Target, a carrier domain-containing protein from Streptosporangiales: MTAVPDPGPHADLRRWLIERVAVYLRRPPAEIDPTVKLRAYGLDSIHALSLCVDVEEAVGLLVEPTLAWDHPTIDDIAAHLADLLSGDRTGQGPADTD

Starting antibody Fv: VH: QVQLQESGPGLVKPSETLSLTCTVSGFFASVNTIHWVRQAPGKGLEWLGVIYTDRGTNYNTPFTSRLTISVDTSKNQFSLKLSSVTAADTAVYYCARSIQRAFWHWGQGTLVTVSS VL: EIVLTQSPDFQSVTPKEKVTITCRASQSVSSYLHWYQQKPDQSPKLLIKHASTLHSGIPSRFSGSGSGTDFTLTINSLEAEDAATYYCQQSYNEPLTFGQGTKLEIK

A model of the two together, with the target as the first chain:
């Protein structure tokens, strides 16, 4: 057991995504910059679909097959997934004011 | 594939504290909103409370003075503590994971009996 | 607190018939109304989310409709395996609440 502070959903998702993308690209995780467009690393459509499957299996969210194109960086994907997860709070959304 | 498993003692004495653990497998606890729901024998479902990904909690009104829900993200474990129990607290206790406000994943449930 | 009232409490039904279960909320819950199935000695299982969206893996004979205060779960050709208790649940406001349940049995 570690005493590491709780990094929150965005930081955990970023770390996990770096590890997954590093596997797809056959690069060390340290070489993966979460702010760089995945297309710039040469991520192809098979890798992008594999990421969608991995996200669905690991996080339990259904995502569009266009995930890596709609959200072109690891940080963009992490933010999108974190937003989907945080939408659990009641009283959110346009119809919630009644 | 996210899986939830409740654990804890099946028998608790009146006036003591009921303490349960929900272990999450499949991903980090920090990305999970976990609810606790109970069901008395032969009765319906009763929502107890929630812990969100930001660690904020909310408890159903009858339980606000007795209930604590917490998380240990390093162990992927959520905890429920209900103090000062009586026979009325005898129930099957479930943890459930919500996604977009629906309970997508439920543990198998654990029966807790409050008896002398 | 938002009270959910289901109707009927109990129904004995013939296989292949259409079954309708209603859930009425004491105030609007918009579309934040979900349906669960619970078989004896099992955990509840999500069927319908957000009033009308079929959850992954659930047979298409199940459907949901409604918004606001009046909601319906429909089973369009009852199968023997559908004998269970059905609950509606709102997630519009905390405390989250469940209906009292509707038990379906097969004749």
């Amino acid at each position: 057991m570690t005493a590491v502070p709780d990094p929150g959903p965005h930081a955990d998702l970023r770390r996990w995504l770096i590890e997954r993308v590093a596997v797809y690209l056959r690069r060390p995780p340290a070489e993966i910059d979460p702010t760089v467009k995945l297309r710039a690393y040469g991520l192809d459509s098979i890798h992008a679909l594999s990421l969608c499957v991995d996200v669905e299996e690991a996080v339990g969210l259904l995502v569009e097959p266009t995930l890596a194109w709609d959200h072109p960086t690891i940080d963009d994907i992490a933010a999108h997934l974190a937003d989907l997860l945080s939408g659990d709070r009641t009283g959110q959304g346009p119809a919630d004011t009644d | 594939q996210v899986q939830l498993q409740e654990s804890g003692p099946g028998l608790v004495k009146p006036s003591e504290t009921l303490s349960l653990t929900c272990t999450v497998s499949g991903f980090f606890a920090s990305v999970n909103t976990i609810h606790w729901v109970r069901q008395a024998p032969g009765k319906g479902l009763e929502w107890l409370g929630v812990i969100y990904t930001d660690r904020g909690t909310n408890y159903n009104t009858p339980f606000t003075s007795r209930l604590t829900i917490s998380v240990d993200t390093s162990k992927n474990q959520f905890s429920l503590k209900l103090s000062s129990v009586t026979a009325a607290d005898t129930a099957v206790y479930y943890c459930a994971r919500s996604i977009q406000r629906a309970f997508w994943h439920w543990g198998q449930g654990t029966l807790v009996t409050v008896s002398s | 607190e938002i009270v959910l009232t289901q109707s009927p409490d109990f129904q004995s039904v013939t296989p292949k018939e259409k079954v309708t279960i209603t859930c009425r909320a004491s105030q609007s819950v918009s579309s934040y109304l979900h349906w669960y199935q619970q078989k004896p000695d099992q955990s509840p299982k999500l069927l319908i989310k957000h009033a009308s969206t079929l959850h992954s893996g659930i047979p298409s004979r199940f459907s949901g409709s409604g918004s606001g205060t009046d909601f319906t779960l429909t089973i369009n050709s009852l199968e023997a395996e559908d004998a269970a208790t059905y609950y509606c649940q709102q997630s519009y406001n905390e405390p989250l609440t469940f209906g009292q349940g509707t038990k379906l049995e097969i004749k």

The site comprised a helical patch (P9, D12, L13, W16, E57 to V59, L85), neighboring loop residues such as D6 and G60, and a polar loop from D88 to Q92. Antibody residues are marked VH or VL and numbered sequentially along each chain; unmarked residues are the target's. All structures and binding changes were computed predictions, not measurements. The starting antibody could not be placed reliably on the target.

## Mutant 1

With VH G56→S, VH R101→Q and VL N93→S, computed binding went up. A defined complex emerged, in which VH S56 hydrogen-bonded to R89, while VH Q101 bonded to the R89 backbone and lay against R89 and T90. VL S93 only grazed G91. Neutral glutamine may have suited the positively charged R89 better than another arginine did, although no swap was tested alone. This mutant became the parent sequence.

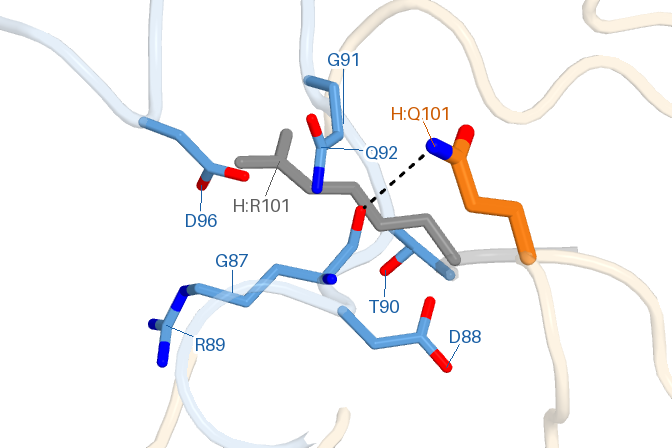
VH R101→Q, with the old side chain gray, the new one orange, and target residues including D88, R89 and T90 blue. Dashes in these pictures mark polar contacts in a single prediction; the description keeps to bonds found in a majority of the models.

## Mutant 2

Combining VH S30→Y, VH H35→W and VL S91→G sent computed binding sharply down. In the parent sequence, VH S30 hydrogen-bonded to D12, VH H35 brushed T90, and VL S91 paired backbone to backbone with G91. The mutant had no dependable placement. Bulky rings may have crowded the interface, or glycine may have loosened the VL loop.

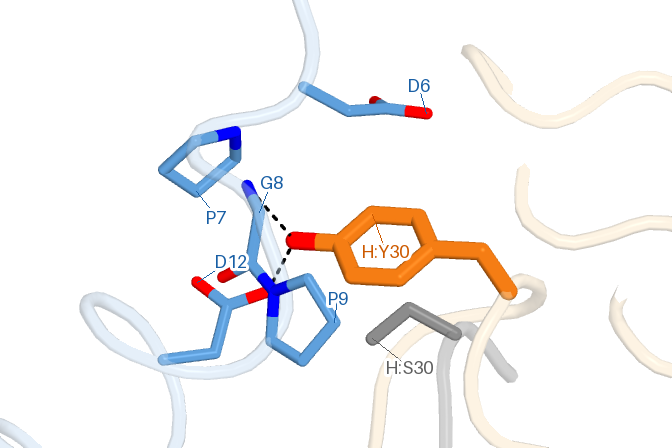
VH S30→Y with target residues D6, P9 and D12.

## Mutant 3

The single swap VH Y52→T left computed binding essentially unchanged. Threonine still touched R89 but lacked tyrosine's hydrogen bonds to T90, and R89 lost its bonds to VH D54 and VH S56. In apparent compensation, VH Q101 bonded to the backbone of D88 and T90, and VL E94 settled against R89. The parent sequence kept its tyrosine.

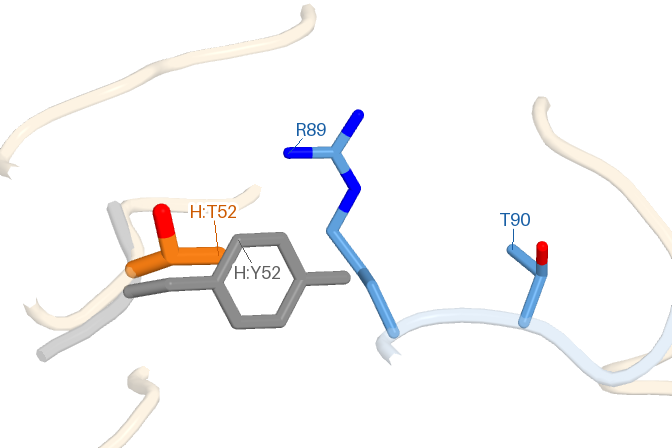
VH Y52→T with target residues R89 and T90.

## Mutant 4

A mutant carrying VH S56→A, VH R97→K and VH S98→D was predicted to bind much more weakly. No reliable complex formed. Alanine removed the hydroxyl with which VH S56 could bond to R89. VH S98 had made no steady contact, but aspartate there may have been repelled by the nearby D88. None of the swaps was kept.

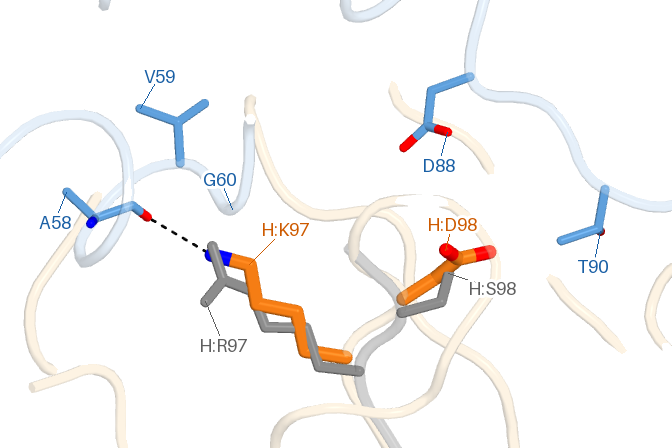
VH R97→K and VH S98→D with target residues A58, V59, D88 and T90.

## Mutant 5

Computed binding went down with VH F27→A and VH Y52→W. VH F27 had rested on V59, and VH Y52 had lain against R89 while hydrogen-bonding to T90. Alanine offered little nonpolar surface and tryptophan lacked the hydroxyl, so either could have contributed, but the mutant's position was too uncertain to tell.

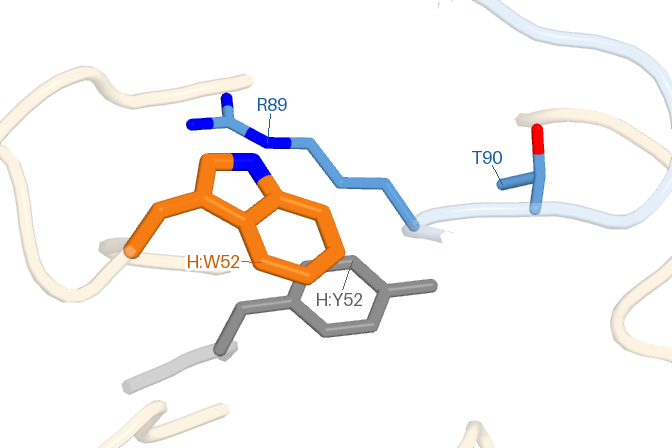
VH Y52→W with target residues R89 and T90.

## Mutant 6

The swaps VH F28→H, VH T53→D and VL S91→H lowered computed binding. The antibody again lacked a trustworthy orientation. VH F28 had packed against D12 and W16, and VH T53 had lightly touched L85, so more polar side chains were plausibly a poor match for the tryptophan and leucine. Histidine might also have disturbed the backbone bond between VL S91 and G91.

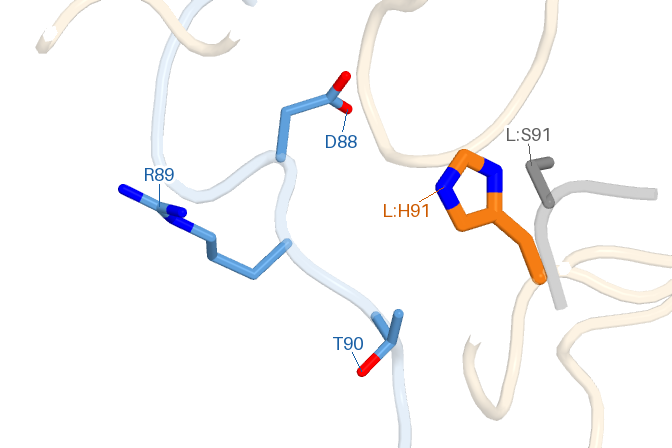
VL S91→H with target residues D88, R89 and T90.

## Mutant 7

With VH T53→P and VH S98→R, the antibody was predicted to bind more tightly. Proline traded a glancing contact with L85 for packing against P9, and the long arginine reached the R89 backbone, where serine had held nothing steadily. The antibody shifted, and VH Q101 gained bonds to the backbone of D88 and T90, while VH I99 left G60. Either swap could have driven the gain, and both entered the parent sequence.

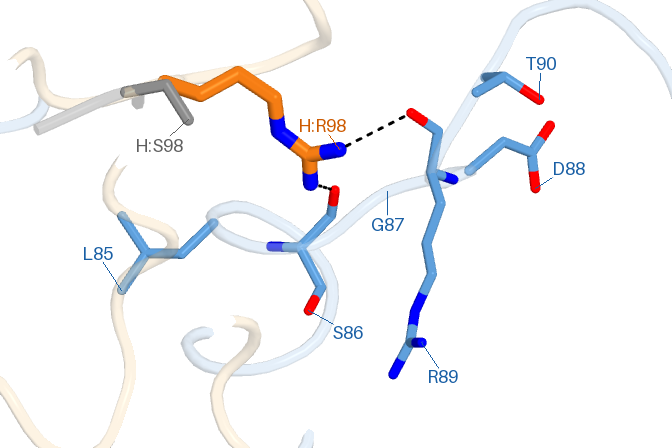
VH S98→R with target residues L85 through T90.

## Mutant 8

On its own, VH R97→K brought computed binding down. Arginine had hydrogen-bonded to the V59 backbone, whereas lysine merely skimmed A58 and V59, and neighboring contacts rearranged as the antibody moved. Since both side chains were positive, the reach and bonding geometry of arginine probably mattered more than charge alone. Arginine stayed.

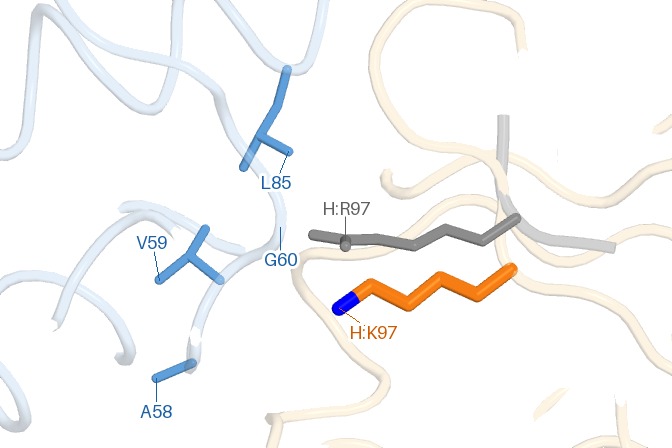
VH R97→K with target residues A58, V59, G60 and L85.

## Mutant 9

Computed binding went up after the swap VH N32→M. Local contacts did not explain this: asparagine had scarcely reached L85, and methionine had no consistent target partner. The effect may have been indirect, because the antibody shifted, bringing VH F27 against W16 and A58 and letting VH R98 bond to the D88 backbone, although VH Q101 gave up its bonds to D88 and T90. Methionine joined the parent sequence.

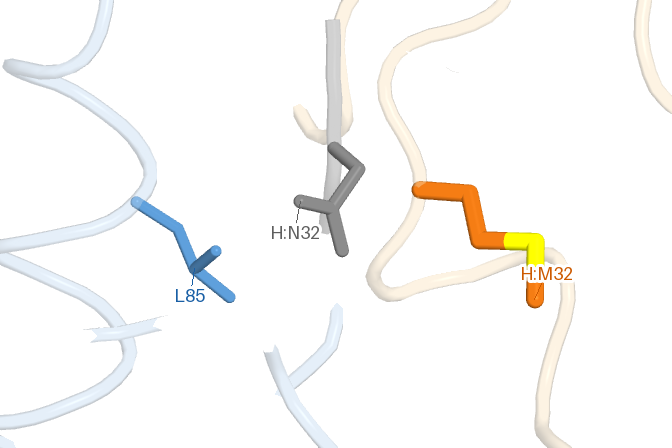
VH N32→M with target residue L85.

## Mutant 10

The pair VL S93→N and VL E94→D gave a mutant predicted to bind more weakly. Serine had packed against Q92, but asparagine only brushed T90. Aspartate kept glutamate's contact with T90 and added a hydrogen bond, yet VL Y92 lost its packing against G91 and its backbone bond with Q92. The new bond apparently did not repay a looser hold farther along the loop.

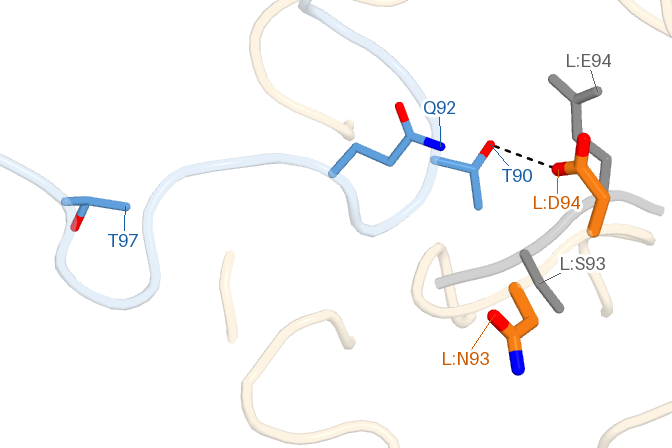
VL S93→N and VL E94→D with target residues T90, Q92 and T97.

## Mutant 11

When VH N58→Q, VH R98→L and VH Q100→I were combined, computed binding went down. VH R98 had formed a salt bridge with D88 and bonded to the backbone of D88 and R89; leucine could do neither and simply leaned on T90. VH I100 exchanged glutamine's contact with L62 for a bond from its own backbone to D88, and VH position 58 stayed disengaged. Losing arginine was the likeliest cause, though it was not isolated.

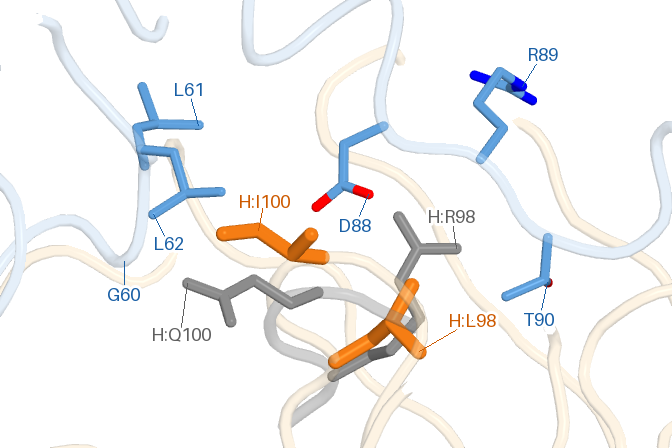
VH R98→L and VH Q100→I with target residues L62, D88, R89 and T90.

## Mutant 12

Computed binding fell steeply with VH R98→T and VL Y32→N. Neither shorter side chain kept a steady hold on the target, so the arginine's grip on D88 and R89 disappeared along with the tyrosine's packing against G91. VL Y92 also stopped packing there. Glycine leaves its backbone exposed to flat aromatic rings, and losing that cover may have compounded the loss of the salt bridge.

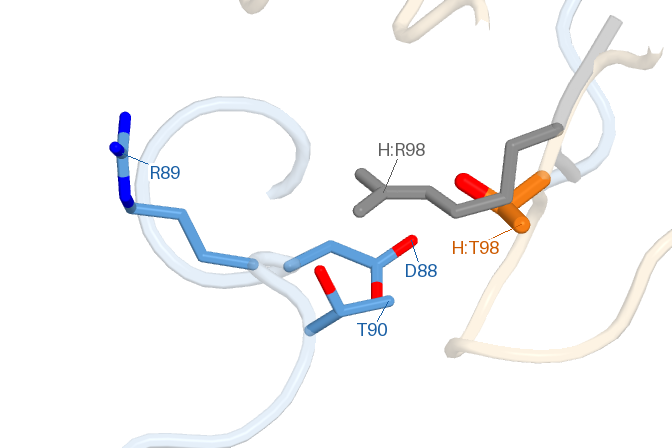
VH R98→T with target residues D88, R89 and T90.

## Mutant 13

The mutant with VH R55→G, VH N58→D and VH Q101→R was predicted to bind far more weakly. It could not be positioned with confidence. Glycine removed the side chain that had formed a salt bridge with D6, and arginine replaced a glutamine bonded to the backbone of R89 and G91. The starting antibody, similarly hard to place, also carried VH R101, which suggested a poor fit without proving it.

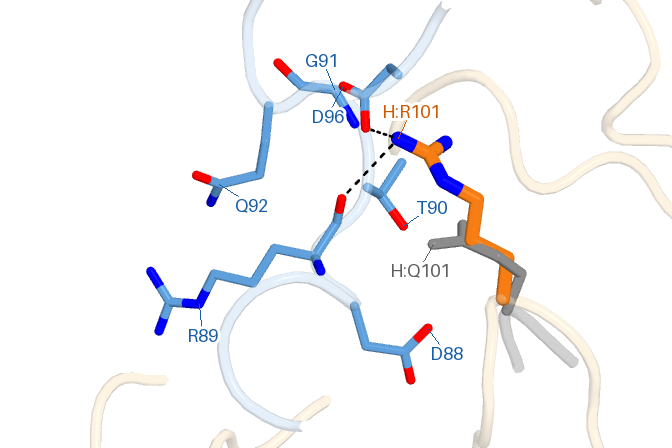
VH Q101→R with target residues D88 through Q92.

## Mutant 14

The lone swap VH I99→K sent computed binding sharply up. Isoleucine had only packed against G60. Lysine preserved that contact, lay along E57 and hydrogen-bonded to its backbone. Its positive tip probably suited the exposed carbonyls and acidic residues near this helix end, outweighing the lost contacts of VH Q100 with L62 and VH Q101 with G91. Lysine was carried into the parent sequence.

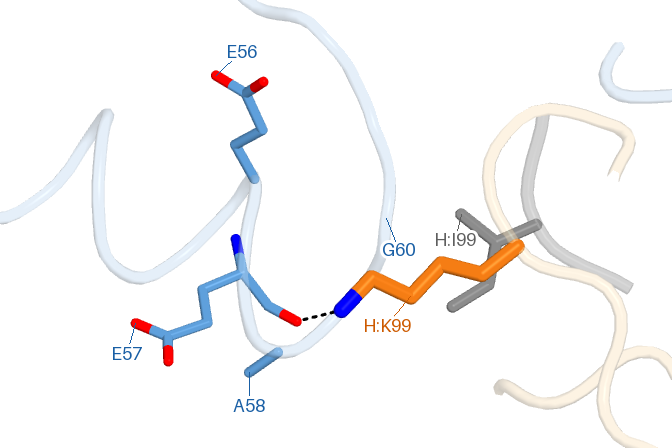
VH I99→K with target residues E56, E57, A58 and G60.

## Mutant 15

Together, VH F28→H, VH S30→M and VH K99→N drove computed binding far down. No convincing complex remained. Each swap altered a working contact: VH F28 with D12 and W16, VH S30 with D12, and VH K99 with E57 and G60. Methionine lacked serine's hydroxyl and asparagine lacked lysine's length and charge, but the separate effects could not be resolved.

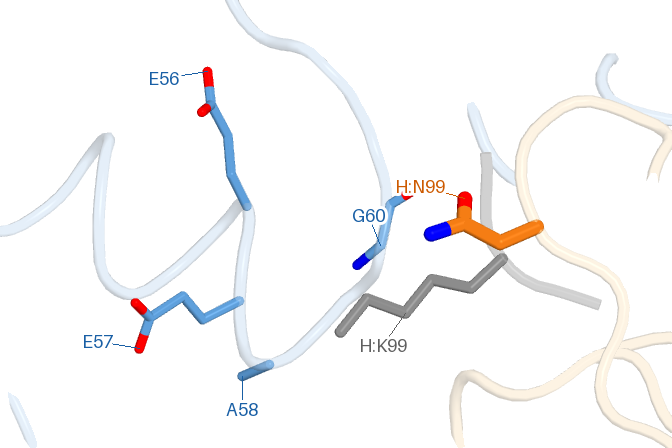
VH K99→N with target residues E56, E57, A58 and G60.

## What the predictions favored

The best design was mutant 14, predicted to bind far more tightly than the start. It carried VH N32→M, VH T53→P, VH G56→S, VH S98→R, VH I99→K, VH R101→Q and VL N93→S.

Its sequence: VH: QVQLQESGPGLVKPSETLSLTCTVSGFFASVMTIHWVRQAPGKGLEWLGVIYPDRSTNYNTPFTSRLTISVDTSKNQFSLKLSSVTAADTAVYYCARRKQQAFWHWGQGTLVTVSS VL: EIVLTQSPDFQSVTPKEKVTITCRASQSVSSYLHWYQQKPDQSPKLLIKHASTLHSGIPSRFSGSGSGTDFTLTINSLEAEDAATYYCQQSYSEPLTFGQGTKLEIK

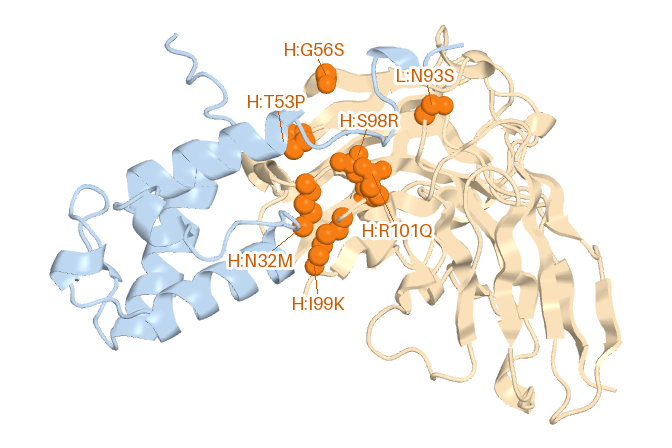
The final complex, with the target pale blue, the antibody pale orange, and side chains that differ from the start as orange spheres.

The predictions favored long, positive side chains in CDR-H3: VH R97 at the backbone of A58 and V59, VH R98 at D88, and VH K99 at E57. Single swaps supported VH R97 and VH K99, as well as VH M32, which appeared to act indirectly. The helical patch was matched by nonpolar VH F27, VH F28 and VH V31, flanked by a small hydroxyl at VH S30 for D12 and a positive VH R55 for D6.

Along the target's polar loop, the favored arrangement surrounded R89 with aromatic VH Y52, acidic VH D54 and the neutral hydrogen-bonding residues VH S56 and VH Q101, although threonine was tolerated at VH position 52. VL Y32 and VL Y92 covered G91, the backbones of VL S91 and VL Y92 paired with the loop, and small VL S93 sat against Q92.

The predictions disfavored lysine at VH position 97. On the less certain evidence of combined swaps, they also argued against removing the phenylalanines of CDR-H1 or VL Y32, adding bulk at VH position 30, placing neutral or acidic residues at VH position 98, and extending the positive run to VH position 101.